The target is a bacterial anti-sigma factor antagonist.

Target sequence: MLSPSIRREQYGELEIVTLRGQFVGGKETDELRATLNEILQGQRHTILLDLSNVTYLNSTALGVLIAAHSSITKRGGKIALCGLSESLENIFVITKLSMVFDIYRDRDAAIQALLSSSTNM

Starting nanobody, numbered sequentially along the chain: DVQLVESGGGLVQPGGSLRLSCVASGFTIGKAITGWVRQAPGKGLEWVSYIYLLGKTKYADSVEGRFAISRDNAKNTLYLQMNRLKPEDTAVYYCAKEYFVDPDTGELHYEIAGQGTQVTVSS

Structure prediction before any mutation:
């Protein structure tokens, strides 16, 4: 089982948050919540969550993502996902979250789409 | 209201090819896991192929290498290219609105809503 981790990096006006491991409502999920809240308090309101090394998200973790989506949308920002595994795709379809989030194959596709949208603001 | 309209079936000789189409309305194909199931005479439903949200494809062993699933998100249409058809491929083919794997049992679930399209492979 991979240890959970969260990394932030800035790419132009994007905040890229890279997640690894499982997020199941423990300290790792609290850290994710805190990280997203910090970004919302800052200047950059375009967020990319890279889930390519995430193996599982439980309902508490999904709730954190939903809350972040609501908050960033109210501020006129965007939040997108990339790199979902087949099992995460299954979860997002079952929960109808595939209808809520913009989901990209990989980081490069997501960055290209998100930066193009920002330049049209 | 969700509608799925399958077409492209017909009578074909063994070794032949057919391309099935499924036009969807009332939902977005690119935002679901979708695919094809079939029902042979006197048999239950058998999954054939599905395509994940981000484009990865899966095939039943009996059709892998012969069938190819694809989609056109702009037309909201799912396709099944069927090559090297065999008499055992004779069935009514339905497109499935949504596939998922039961997280507890590992069982594959899907929803059909159309009338299907008949494929008959016969000499």
């Amino acid at each position: 089982m991979l240890s959970p981790s969260i990394r932030r990096e800035q790419y132009g006006e994007l905040e890229i948050v890279t997640l690894r491991g499982q997020f199941v409502g423990g300290k790792e999920t609290d850290e994710l919540r805190a990280t997203l809240n910090e970004i919302l308090q800052g200047q950059r309101h375009t967020i990319l969550l890279d889930l390519s090394n995430v193996t599982y998200l439980n309902s508490t973790a999904l709730g954190v993502l939903i809350a972040a989506h609501s908050s960033i949308t109210k501020r006129g920002g965007k939040i997108a996902l990339c790199g979902l595994s087949e099992s995460l795709e299954n979860i997002f379809v079952i929960t109808k979250l595939s209808m809520v989030f913009d989901i990209y194959r990989d980081r490069d596709a997501a960055i290209q789409a998100l930066l193009s949208s920002s330049t049209n603001m | 209201d969700v509608q799925l309209v399958e077409s492209g079936g017909g009578l074909v000789q063994p070794g032949g090819s057919l391309r099935l189409s499924c036009v969807a309305s009332g939902f977005t194909i690119g935002k679901a896991i979708t695919g094809w199931v079939r029902q042979a005479p006197g048999k239950g439903l058998e999954w054939v192929s599905y395509i994940y949200l981000l484009g990865k494809t899966k095939y039943a062993d009996s059709v892998e290498g012969r069938f190819a699933i694809s989609r056109d998100n702009a037309k909201n249409t799912l396709y099944l290219q069927m090559n090297r058809l065999k008499p055992e491929d004779t069935a009514v083919y339905y497109c499935a609105k949504e596939y998922f794997v039961d997280p507890d049992t590992g069982e594959l679930h899907y929803e059909i809503a159309g009338q299907g399209t008949q494929v008959t492979v016969s000499s």

No experiments stand behind these structures or binding outcomes; all are computed predictions.

## Step 1: Y52G

Is the nanobody substitution Y52G affinity-enhancing, affinity-reducing or neutral?

Result: Predicted to be affinity-reducing. Binder Tyr52 rests against the target's helical residues Glu86 and Glu89. Glycine removes that side chain and loosens the backbone, either of which could explain why the variant has no reliable pose. The starting design remains the incumbent, the best so far.

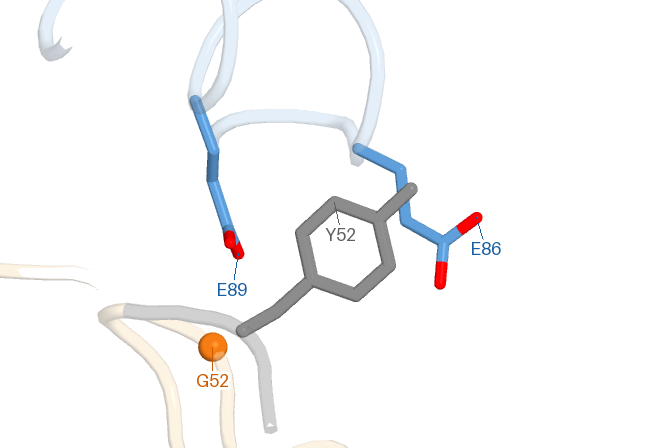
Y52G beside target Glu86 and Glu89, with the old side chain gray, the new one orange and target residues blue. Each close-up shows one of several predicted models, with close polar atoms joined by dashes; some don't hold up in repeat predictions, and the text doesn't count them.

## Step 2: L53H

What's the binding outcome of L53H?

Result: A large predicted reduction. Binder Leu53 lies against target Glu89, Val93 and Ser98, with a backbone hydrogen bond to Glu89. With histidine, the nanobody cannot be placed confidently. A polar ring is probably a poor partner for the hydrophobic Val93.

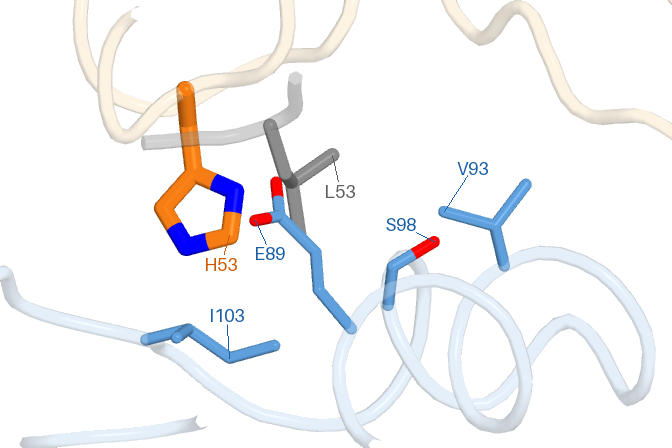
L53H with target Glu89, Val93, Ser98 and Ile103.

## Step 3: L54R

How does L54R affect the bound state?

Result: The modelled bound state is strongly destabilised. Binder Leu54 touches Glu89 on the target's helix and Ile103, Tyr104 and Arg105 on its loop, with a backbone hydrogen bond to Arg105. The variant's pose is uncertain, but arginine may be too long and too polar for this spot.

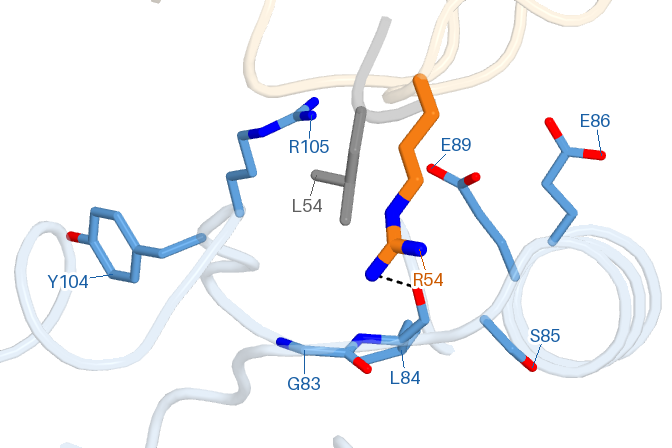
L54R among target Leu84, Glu89, Tyr104 and Arg105.

## Step 4: I33L

Is I33L expected to keep, gain or lose binding?

Result: Expected to lose binding heavily. Binder Ile33 meets target Val93, and leucine leaves no convincing complex. Since the two side chains are equally large and both hydrophobic, shape probably matters: isoleucine branches closer to the backbone.

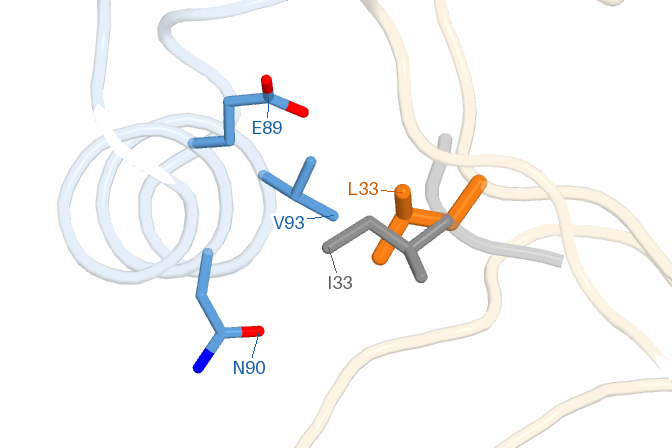
I33L near target Glu89, Asn90 and Val93.

## Step 5: L54K

Does L54K enhance affinity, reduce it or leave it alone?

Result: It sharply reduces predicted affinity. Binder Leu54's fit between the target's helix and loop gives way to an uncertain pose. Target Glu89 could in principle pair with lysine, but the site seems to favor compact, nonpolar packing.

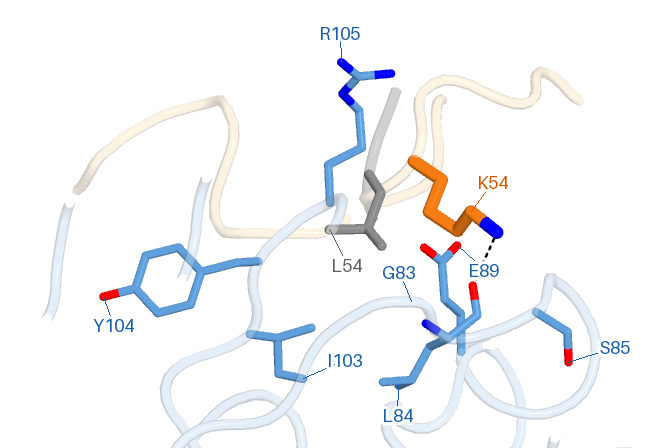
L54K among target Leu84, Glu89, Ile103, Tyr104 and Arg105.

## Step 6: I33R

What happens to binding with I33R?

Result: A large predicted drop. A long, charged side chain replaces the hydrophobic partner of target Val93, and no dependable pose emerges. As with leucine, the likely problem is fit, perhaps compounded here by the cost of burying a charge.

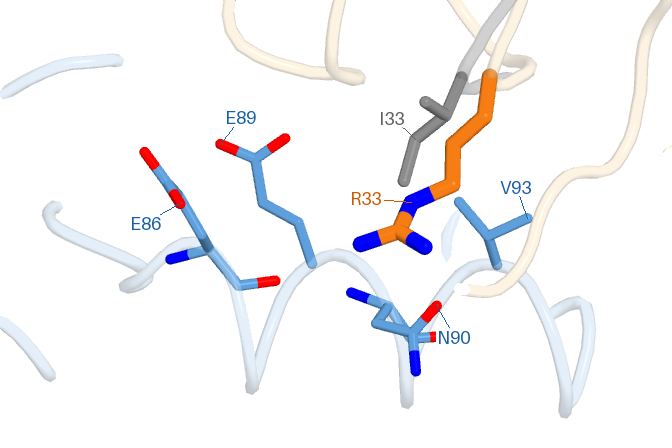
I33R laid onto the incumbent's pose, with target Glu86, Glu89, Asn90 and Val93.

## Step 7: T28P

How would you characterise the impact of T28P on the bound state?

Result: The bound state is predicted to be stabilised. Binder Thr28 has no consistent contact with the target, whereas proline settles against target Met99. Its nonpolar ring suits methionine and may also stiffen the binder's loop. Although binder Leu53 loses contact with target Ser98, the T28P variant becomes the incumbent.

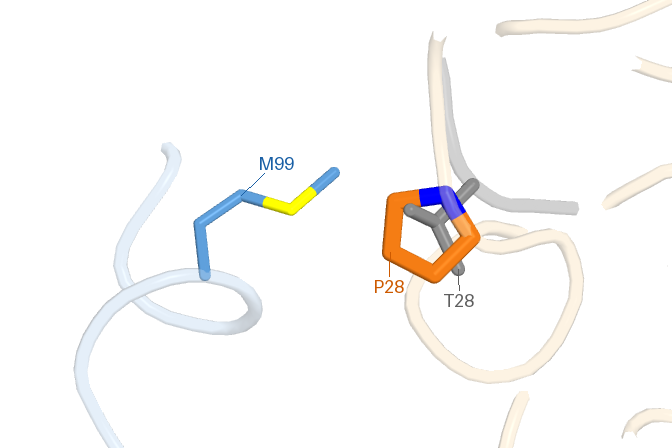
T28P beside target Met99.

## Step 8: Y52G

With Pro28 in the binder, should Y52G keep, gain or lose binding?

Result: It is predicted to lose a great deal. Glycine again removes the ring that covers target Glu86 and Glu89, leaving the pose unresolved. The proline apparently cannot compensate.

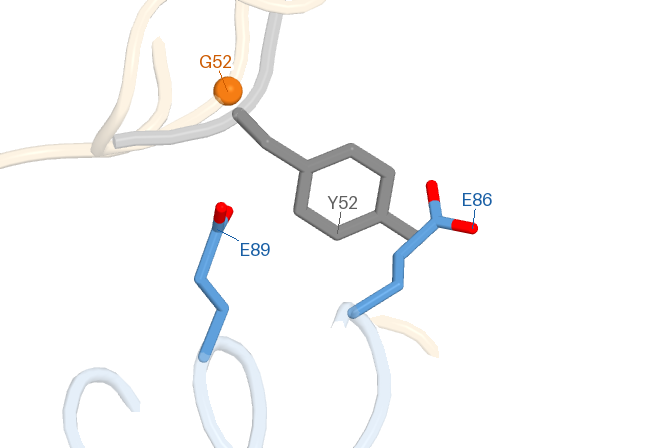
Y52G with target Glu86 and Glu89.

## Step 9: L53F

Would you class L53F as affinity-enhancing, affinity-reducing or neutral?

Result: Affinity-enhancing, by prediction. Binder Phe53 preserves leucine's backbone hydrogen bond to target Glu89 and its contacts with Glu89 and Val93, while also reaching target Ser98 and Ile103. The larger nonpolar side chain seems to fill the space better. L53F joins T28P in the incumbent.

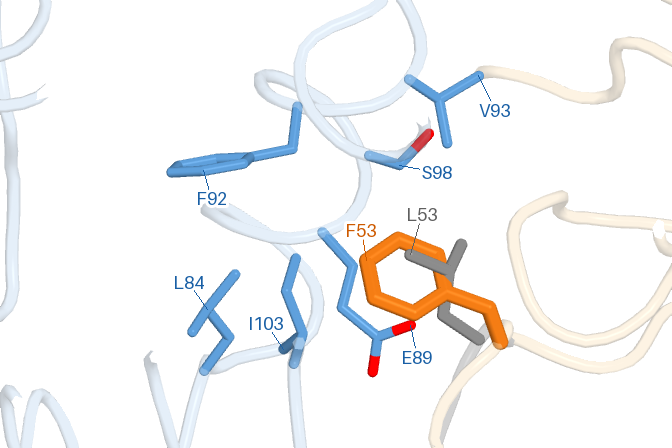
L53F among target Leu84, Glu89, Phe92, Val93, Ser98 and Ile103.

## Step 10: L54F

What's the outcome for binding of L54F?

Result: A steep computed reduction. In the incumbent, binder Leu54 touches target Leu84 and Glu89 as well as Ile103, Tyr104 and Arg105. Phenylalanine keeps the Ile103 to Arg105 stretch but loses Leu84 and Glu89, including a backbone hydrogen bond to Glu89. Binder Phe53 also parts from target Ile103, suggesting that the neighboring rings cannot both fit well.

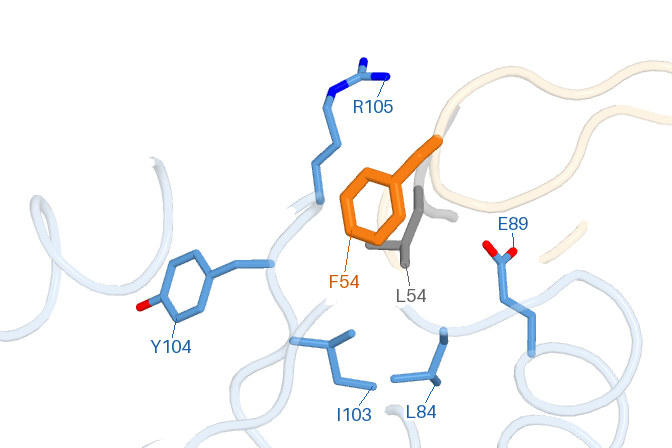
L54F with target Leu84, Glu89, Ile103, Tyr104 and Arg105.

## Step 11: Y99M

What does Y99M do to the bound state?

Result: The modelled bound state is stabilised. Binder residue 99 only grazes target Val93, whether tyrosine or methionine, so the contacts do not explain the gain. The incumbent now carries T28P/L53F/Y99M.

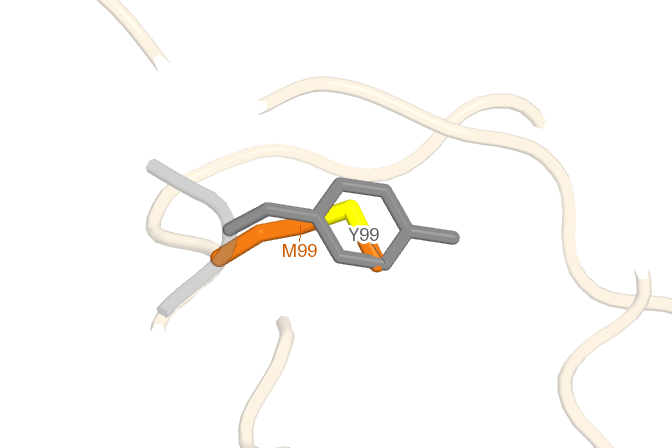
Y99M, with no target residue close enough to be drawn.

## Step 12: L54H

Is the L54H variant likely to keep, gain or lose binding?

Result: A major loss is predicted. Binder Leu54's contacts across the target's helix and loops give way to an unreliable pose. Together with arginine, lysine and phenylalanine, histidine suggests that this site needs both leucine's shape and its nonpolar character.

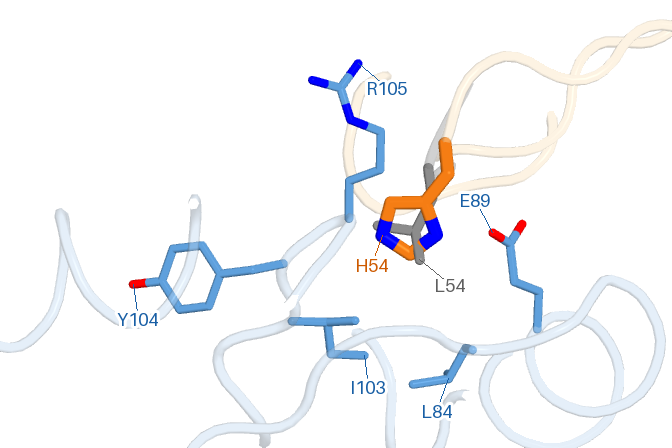
L54H among target Leu84, Glu89, Ile103, Tyr104 and Arg105.

## Step 13: F53Y

Is F53Y enhancing, reducing or neutral for affinity?

Result: Predicted to be strongly affinity-reducing. Binder Tyr53 retains the backbone hydrogen bond to target Glu89 and the contact with Ile103, but no longer packs against Glu89, Val93 or Ser98. Tyrosine adds only a hydroxyl, so, as with histidine here, a polar group appears unwelcome.

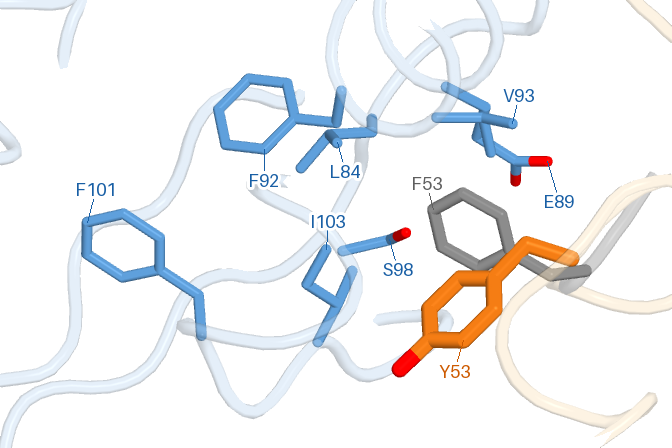
F53Y with target Glu89, Phe92, Val93, Ser98 and Ile103.

## Step 14: K31V

How does binding fare with K31V?

Result: A large predicted decline. The backbone hydrogen bond from binder position 31 to target Ser98 survives, but valine loses lysine's contact with target Met99, and binder Pro28 loses that partner too. Lysine's long hydrocarbon stem probably supplies reach that valine lacks.

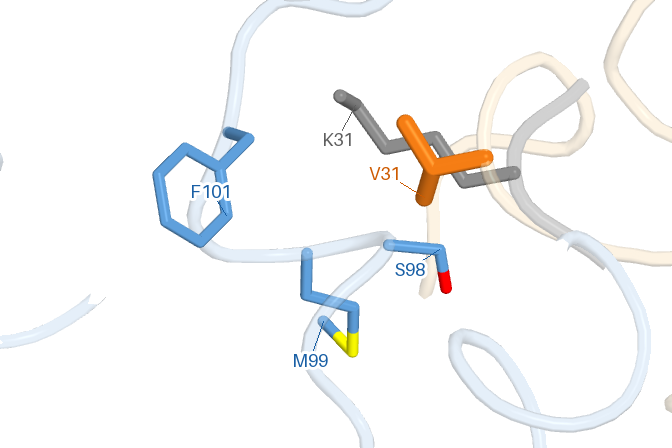
K31V near target Ser98, Met99 and Phe101.

## Step 15: V101S

How would you describe the effect of V101S on the bound state?

Result: The bound state is predicted to be destabilised. Valine and serine at binder position 101 both make a backbone hydrogen bond to target Asn90, so the contacts leave the decline unexplained. The incumbent keeps valine.

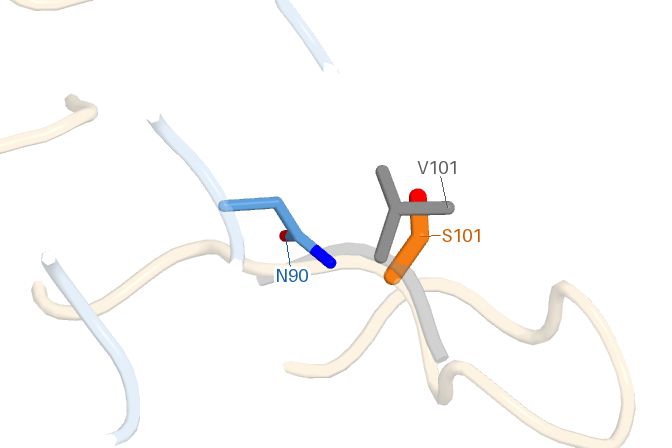
V101S beside target Asn90.

## What this target wants

The best design is T28P/L53F/Y99M, with a confidently modelled interface and far better predicted binding than the start.

Final sequence: DVQLVESGGGLVQPGGSLRLSCVASGFPIGKAITGWVRQAPGKGLEWVSYIYFLGKTKYADSVEGRFAISRDNAKNTLYLQMNRLKPEDTAVYYCAKEMFVDPDTGELHYEIAGQGTQVTVSS

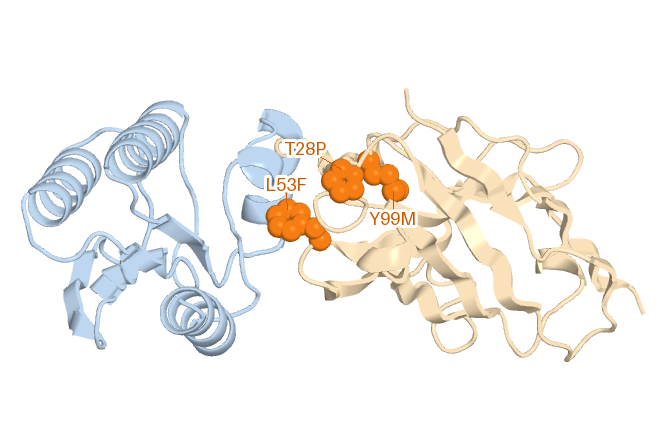
The final complex, with the target pale blue, the binder pale orange and side chains that differ from the start as orange spheres.

The predictions favor closely fitted, nonpolar side chains against the target surface around Glu89, Val93 and Ile103: isoleucine at binder position 33, phenylalanine at 53 and leucine at 54. Beside them, binder Tyr52 covers target Glu86 and Glu89, while binder Pro28 and the long Lys31 share target Met99. Methionine at binder position 99 and valine at 101 are also preferred, for reasons the contacts do not reveal.

Backbone hydrogen bonds from binder positions 31, 53, 54 and 101 accompany this packing. Modelled salt bridges join binder Lys58 to target Glu86 and binder Glu98 to target Lys96, though no step tests their importance.

In the binder, the predictions argue against positive charge at 33 or 54, polar rings at 53, aromatic rings at 54, and trimming position 52 to glycine or 31 to valine. Hydrophobicity alone seems insufficient: even leucine in place of Ile33 carries a large predicted cost.